# Reading a mixed-charge strand: an antibody against a bacterial PARP-type domain

Some binding sites offer one greasy pocket to fill. This one offers a strand edge where a basic residue, a large aromatic ring, small polar residues and a proline follow one another, with acids close by and a helix along one side. An antibody has to satisfy opposite charges and cover exposed hydrophobic surface, all within a few residues.

The target is a PARP-type domain-containing protein from an unclassified Candidatus Rokubacteria. Everything below, structures and binding effects alike, was computed, and nothing was measured at the bench.

Target sequence: MDLQALLLLIRDKLQDGRLPYESIARVWSSPSDGETCDACETRIAKDQSVTEVTLAGDSRGGAAIPFHVVCFQLWDAERRAV

Starting antibody, heavy chain (HC) and light chain (LC) variable domains: VH: EVQLQESGPSLVKPSQTLSLTCSVTGDSITSDWISWIRKFPGNKLEYMGYIKDSGTTHYHPSLKSRISITRDTSKNQHYLQLSSVTTEDTATYYCANRFLDYWGEGTLVTVSA VL: DIVLTQSPATLSVTPGDSVSLSCRASQSVGFVLHWYQQKSHESPRLLIKYAKTLESGIPSRFSGSGSGTDFTLSINSVETEDFGMYFCQQANNWPQTFGGGTKLEIK

Backbone model:
Amino acid sequence: MDLQALLLLIRDKLQDGRLPYESIARVWSSPSDGETCDACETRIAKDQSVTEVTLAGDSRGGAAIPFHVVCFQLWDAERRAV
Amino acid sequence: EVQLQESGPSLVKPSQTLSLTCSVTGDSITSDWISWIRKFPGNKLEYMGYIKDSGTTHYHPSLKSRISITRDTSKNQHYLQLSSVTTEDTATYYCANRFLDYWGEGTLVTVSA
Amino acid sequence: DIVLTQSPATLSVTPGDSVSLSCRASQSVGFVLHWYQQKSHESPRLLIKYAKTLESGIPSRFSGSGSGTDFTLSINSVETEDFGMYFCQQANNWPQTFGGGTKLEIK
């Protein structure tokens, strides 16, 4: 997926509630174990890093939200711009 | 309250395997990932690796050939093994949670002939 | 690996002085940068998480600033209990790495 298409997807998902606006409680990165990115909805290859996020609120029940590193950066930037 | 405590031999000979135990007690947060960190003489800190609650491990690339992190969930204990040690492995060894906001007291391991 | 360079290596001050400690990353770590204090014979203690957020129980004279590659820990009016080692740590990229530390000592 190209960067512009990815950015538009993230914006759509923020607008319709598929991605959160909430403040981040915790962030960490680790080698991927095959998680699916919540932004682009594709699997994170095991030779890549996953960035995982928990939210300050309860909207996701404290569950970690996995992202590709690039997807995390775009989501973080887009949610702050609103 | 979370409590972590390292234990094991304080002296190890070169070429042997360094073996340490991390005992975890406290509330439900203790079922999280456990990390191992070491502090060398001269105050350099190195993140060695971790074991997830699933049992999956990830190791610092420089240690990957010599390190093993395992656990016994029935005892709430985690284990560090570092094989083929040299005097360069002399350090204080810590276990900690995933976020490094809970640390054990640390245990000094000296590698000497 | 991301290299974190702390400066100065040693900072000698009189209690009551205000000081700033620098941590610079070899590439951007966003905001995922933490600060620890370690006194003699103690384990590291988390002071500041995510560049700017004060950990619960840490005195308000400590503060953090910066993002990307350039980060600062500030201590307003150093107290005698503040002397010791200070480390930055990034968790933006695997493997997590630590800075070389700054020793805060009495002048």

Antibody residues are numbered sequentially along each chain. Each mutant was compared with the current lead, at first the starting antibody, and replaced it only if predicted to bind better.

## HC loops over Arg26, Trp28 and the nearby acids

The first swap was HC D101Y, in CDR3. With it, the complex was predicted to form far less readily than the current lead's. Asp101 had made a salt bridge with the target's Arg26; with Tyr101, the model gave no dependable placement of the antibody. Tyrosine has no negative charge to offer Arg26, which probably explains the loss.

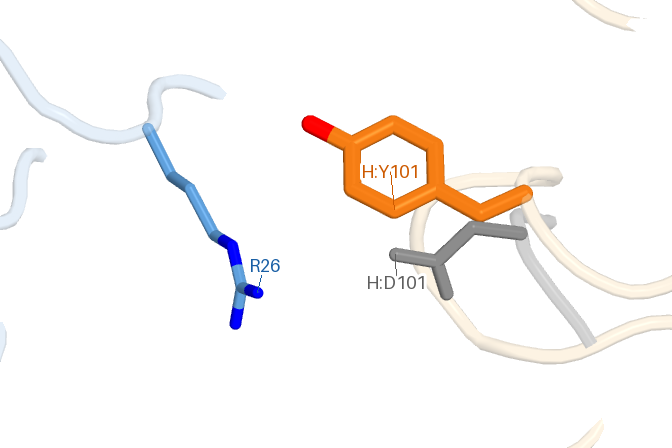
HC D101Y in close-up, with the old side chain in gray, the new one in orange and the target's Arg26 in blue. Each close-up shows one of several predicted models, with close polar atoms joined by dashes; the text goes by what most predictions agree on, which may be fewer bonds.

Next came HC F99L, also in CDR3. As a result, predicted affinity decreased sharply. Phe99 had lain against the target's Arg26 and Trp28, and no trustworthy complex was modelled with Leu99. Leucine is still hydrophobic, so the missing piece may be the flat aromatic ring.

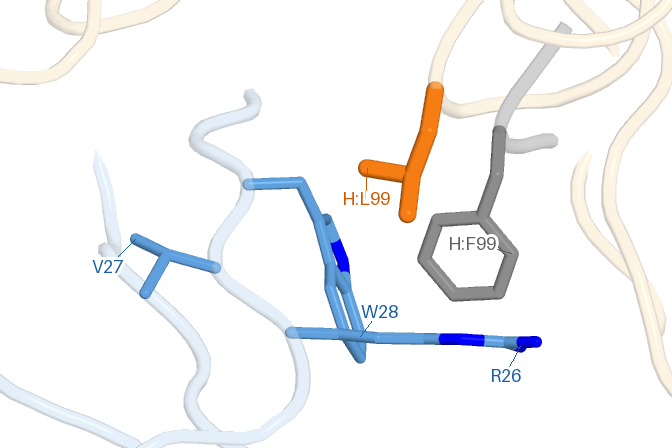
HC F99L in close-up, with the target's Arg26, Val27 and Trp28.

HC D101R returned to the Arg26 contact. A note on this swap: it greatly weakened predicted affinity for the target. The lead's Asp101 paired with Arg26, whereas Arg101 would set positive charge against positive charge. Repulsion is the likely reason, though the mutant had no reliable modelled pose in which to see it.

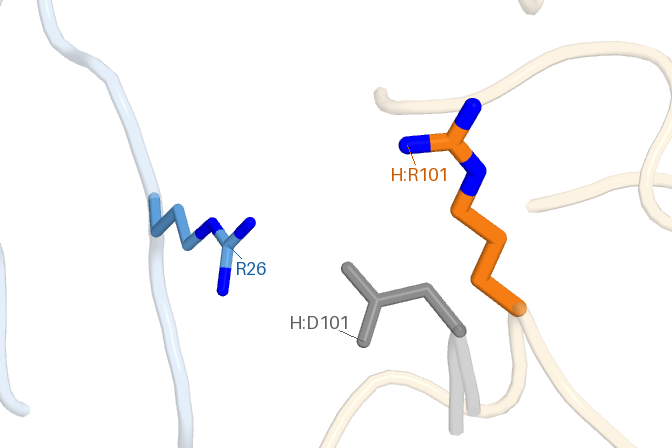
HC D101R in close-up, with the target's Arg26.

HC K52R, in CDR2, kept the positive charge. What happened to predicted binding was that it stayed put, so the lead did too. Lys52 had formed salt bridges with the target's Asp33 and Glu35; Arg52 was modelled pairing with the target's Glu52 instead. One acidic partner seems to have stood in for the others.

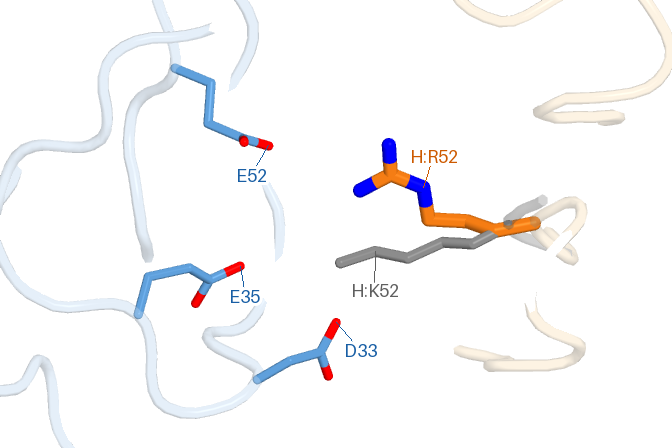
HC K52R in close-up, with the target's Asp33, Glu35 and Glu52.

HC R98S, in CDR3, removed a long, charged side chain. My guess, going by the predictions, is that it weakens binding severely. Arg98 had rested against the target's Trp28, and the mutant's complex could not be modelled with confidence. Serine is probably too small to cover that ring, and it carries no charge.

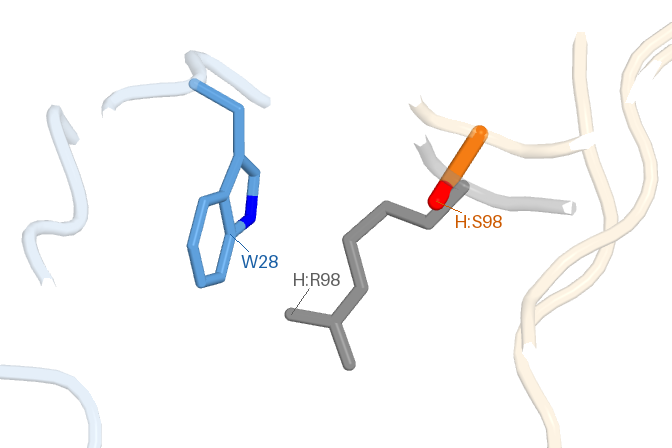
HC R98S in close-up, with the target's Trp28.

HC R98E reversed the charge at the same position. The complex was predicted to form less readily, a plain loss. Glu98 left Trp28 and took up a salt bridge with the target's Arg26, while Asp101 lost its own. HC Lys52 moved from Asp33 to the target's Glu52, and HC His58 lost its hydrogen bond to Asp33. The new acid seems to have displaced a good contact rather than added one.

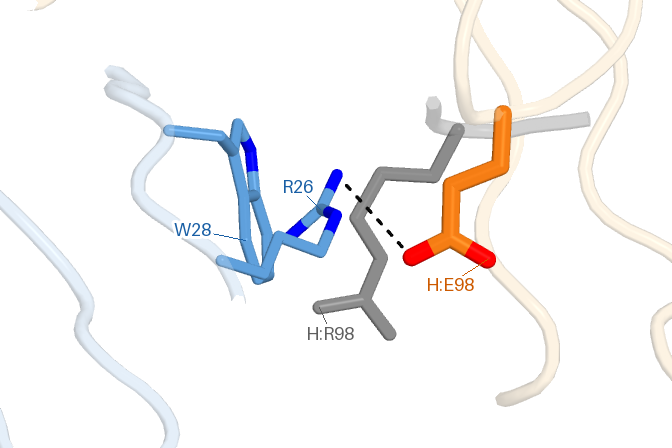
HC R98E in close-up, with the target's Arg26 and Trp28.

HC F99G stripped the side chain from position 99. As a result, predicted affinity fell heavily. Phe99's contacts with the target's Arg26 and Trp28 had no replacement, and the model found no convincing pose. Glycine has no side chain to cover either residue, a likely cause.

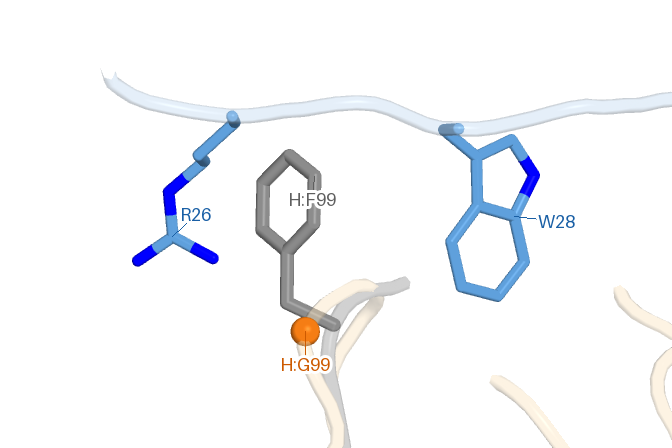
HC F99G in close-up, with the target's Arg26 and Trp28.

## The middle of the strand and the Asp33 corner

LC A91S, in CDR3, was a small change beside the target's Ser29. A note on this swap: it improved predicted affinity plainly, and the mutant became the current lead. Ala91 had shared a backbone-to-backbone hydrogen bond with Ser29. Ser91 kept it and also touched the target's Trp28. That extra contact may have helped, but it is a modest basis for the gain.

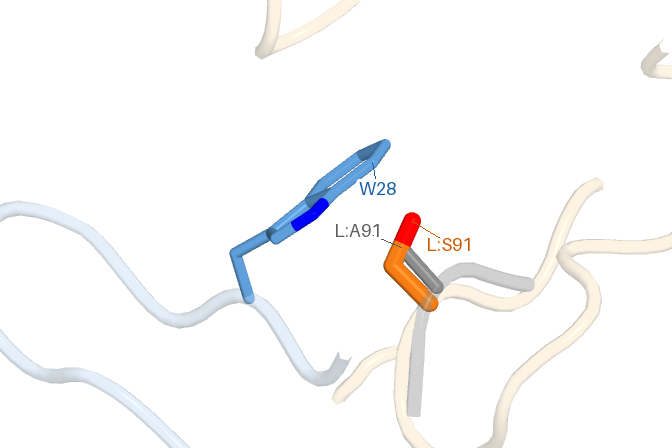
LC A91S in close-up, with the target's Trp28.

HC T56K, in CDR2, placed a lysine near the target's Asp33. What happened to predicted binding was that it held about level, and the lead stayed. Thr56 had only grazed Asp33; Lys56 lay against it, though no salt bridge was modelled. HC His58 also leaned on Asp33, and HC Arg98 gained a salt bridge with the target's Glu52. Why these additions brought no benefit is not clear from the contacts.

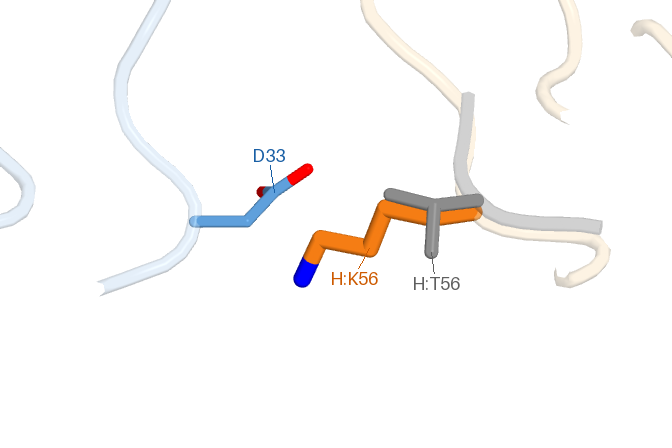
HC T56K in close-up, with the target's Asp33.

HC F99K put a charged chain where the aromatic ring had been. My guess from the modelling is that it weakens binding greatly. Phe99 had been packed against the target's Arg26, and Lys99 left the complex without a credible pose. Lysine gives up the ring and adds a positive charge near another, so either could be to blame.

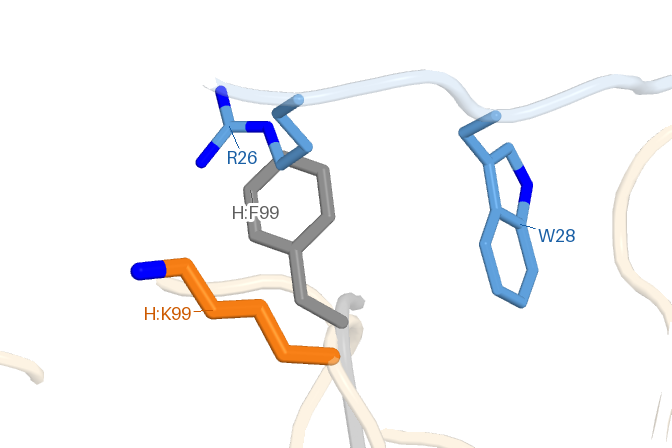
HC F99K in close-up, with the target's Arg26 and Trp28.

HC K52M exchanged the CDR2 lysine for an uncharged side chain. The complex was predicted to form far less readily. Lys52's salt bridges with the target's Asp33 and Glu35 are beyond methionine's chemistry, and no firm pose emerged. Since arginine had been tolerated here, positive charge looks like the feature that matters.

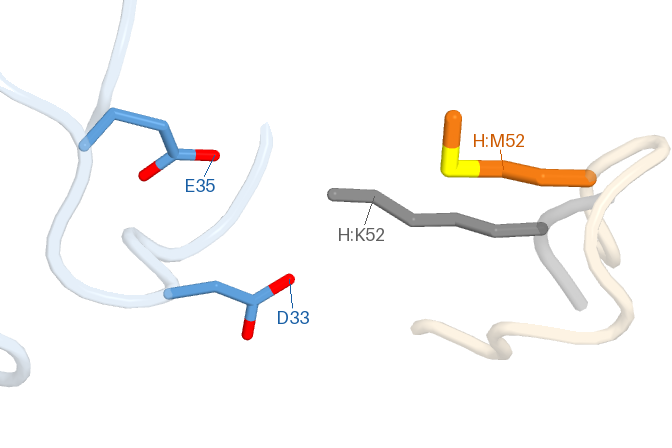
HC K52M in close-up, with the target's Asp33 and Glu35.

## Around Pro31

HC Y50F, in CDR2, removed a single hydroxyl group. As a result, predicted affinity increased plainly, and this mutant became the current lead. Tyr50 had made only slight contact with the target's Ser30 and Pro31, whereas Phe50 packed against both. HC His58 also settled against Asp33. A less polar ring probably suits the proline better.

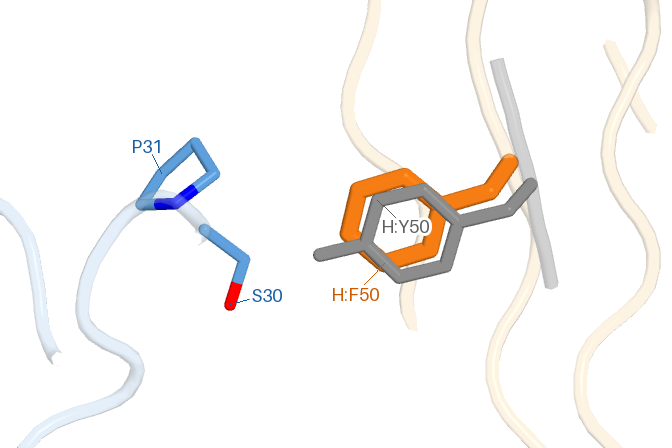
HC Y50F in close-up, with the target's Ser30 and Pro31.

HC H58I changed that neighboring CDR2 histidine. A note on this swap: it weakened predicted affinity severely. His58 had touched the target's Pro31 and Asp33 and hydrogen-bonded to Asp33; Ile58 kept only Pro31. HC Phe50 lost its packing on Ser30 and Pro31, and HC Lys52 its salt bridge with Glu35. Isoleucine cannot hydrogen-bond through its side chain, which probably left Asp33 poorly served.

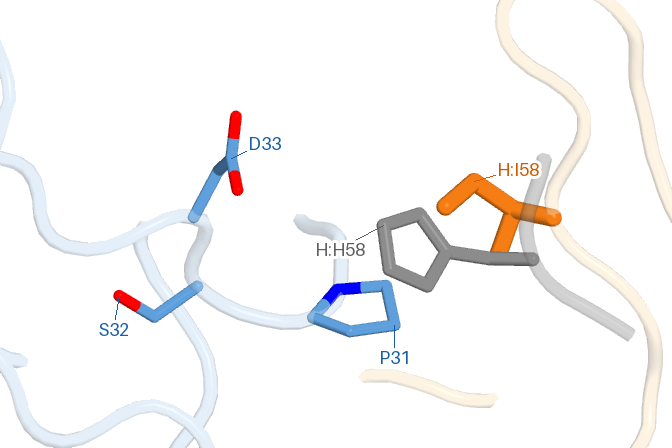
HC H58I in close-up, with the target's Pro31, Ser32 and Asp33.

## The helix beside the LC, and back to the HC

LC N92L, in CDR3, swapped a polar side chain for a greasy one. What happened to predicted binding was that it went up plainly, giving a new current lead. Asn92 had made a backbone hydrogen bond to the target's Ser29. Leu92 made one to Thr51 instead, and its side chain packed on Val69, Phe72 and Gln73. LC Ser28, Phe31 and Val32 gained contacts along the same helix, while HC Tyr47 and LC Ser91 lost theirs with Trp28. Leucine's fit to a partly hydrophobic surface likely outweighed those losses.

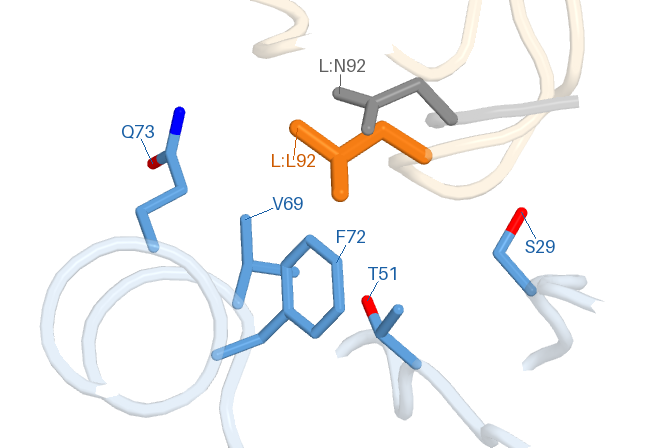
LC N92L in close-up, with the target's Ser29, Thr51, Val69, Phe72 and Gln73.

HC H58V tried a smaller hydrophobic residue at position 58. My guess from the predictions is that it weakens binding, by a plain margin. Val58 still touched the target's Pro31 but lost His58's hydrogen bond to Asp33. HC Lys52 lost both salt bridges, and HC Phe50 its hold on Pro31. New LC contacts with Ser29 did not make up for this. As with isoleucine, the missing polar group is the likely fault.

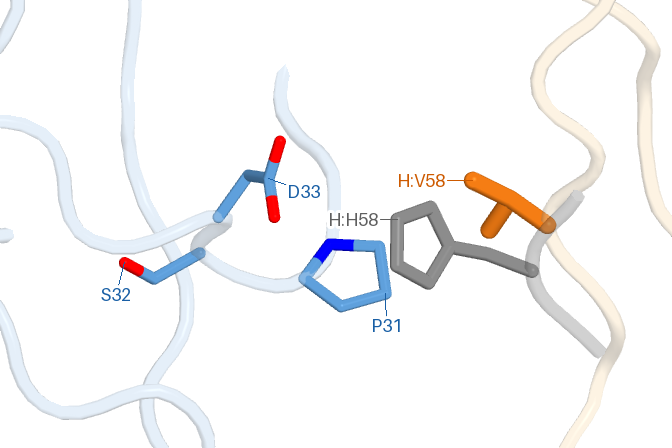
HC H58V in close-up, with the target's Pro31, Ser32 and Asp33.

HC R98F set an aromatic ring over the target's Trp28. The complex was predicted to form less readily, again a plain loss, so the lead stayed. Phe98 still packed on Trp28, but HC Trp33 no longer did, and HC Lys52 lost its salt bridge with Glu35. Serine, glutamate and phenylalanine all lack arginine's positive charge, which may be useful near the target's acids.

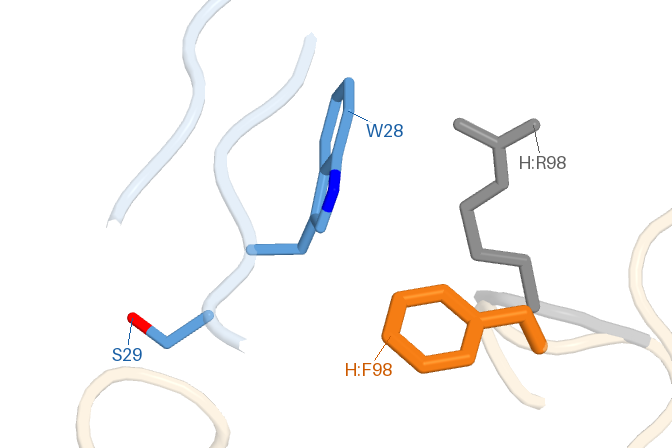
HC R98F in close-up, with the target's Trp28 and Ser29.

## The best design

The best design carries HC Y50F and LC A91S/N92L, and was predicted to bind far better than the starting antibody.

Final antibody, HC and LC variable domains: VH: EVQLQESGPSLVKPSQTLSLTCSVTGDSITSDWISWIRKFPGNKLEYMGFIKDSGTTHYHPSLKSRISITRDTSKNQHYLQLSSVTTEDTATYYCANRFLDYWGEGTLVTVSA VL: DIVLTQSPATLSVTPGDSVSLSCRASQSVGFVLHWYQQKSHESPRLLIKYAKTLESGIPSRFSGSGSGTDFTLSINSVETEDFGMYFCQQSLNWPQTFGGGTKLEIK

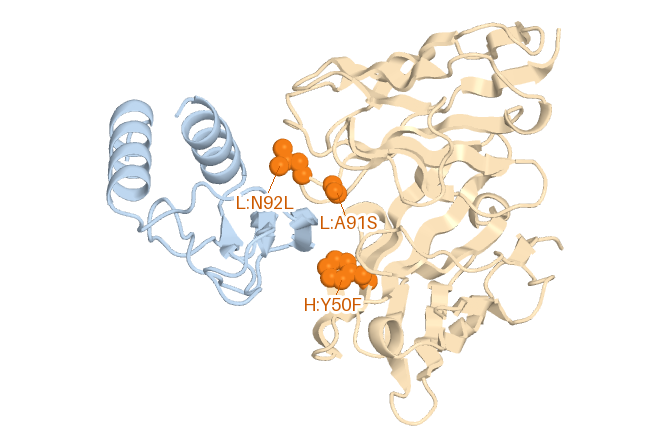
The whole final complex, with the target in pale blue, the antibody in pale orange and the side chains that differ from the start as orange spheres.

## What this target wants from a binder

The predictions favor a binder that matches the strand's charges and covers its hydrophobic residues. Opposite Arg26, they favor an acid at HC 101; tyrosine and arginine both failed there. Near Asp33 and Glu35, they favor a positive charge at HC 52, where arginine did as well as lysine and methionine did not.

Over Arg26 and Trp28, HC 99 should stay phenylalanine, since leucine, glycine and lysine all cost heavily. HC 98 is best left as arginine: touching Trp28 was not enough for phenylalanine, and glutamate competed for Arg26. HC 58 needs a side chain that can reach Pro31 and also hydrogen-bond to Asp33, which rules against plain aliphatics.

The gains came from phenylalanine at HC 50, against Ser30 and Pro31, and leucine at LC 92, against the helix at Val69 and Phe72. Serine at LC 91 also helped, though its contact with Trp28 was gone from the final model, so the reason remains uncertain. HC 56 appears tolerant, and extra contact there bought nothing.

The things to avoid are lost or reversed charge beside a charged partner, and a shrunken side chain over Trp28. One loose end is LC Lys49, which sits near Arg26 with the same charge and was never varied.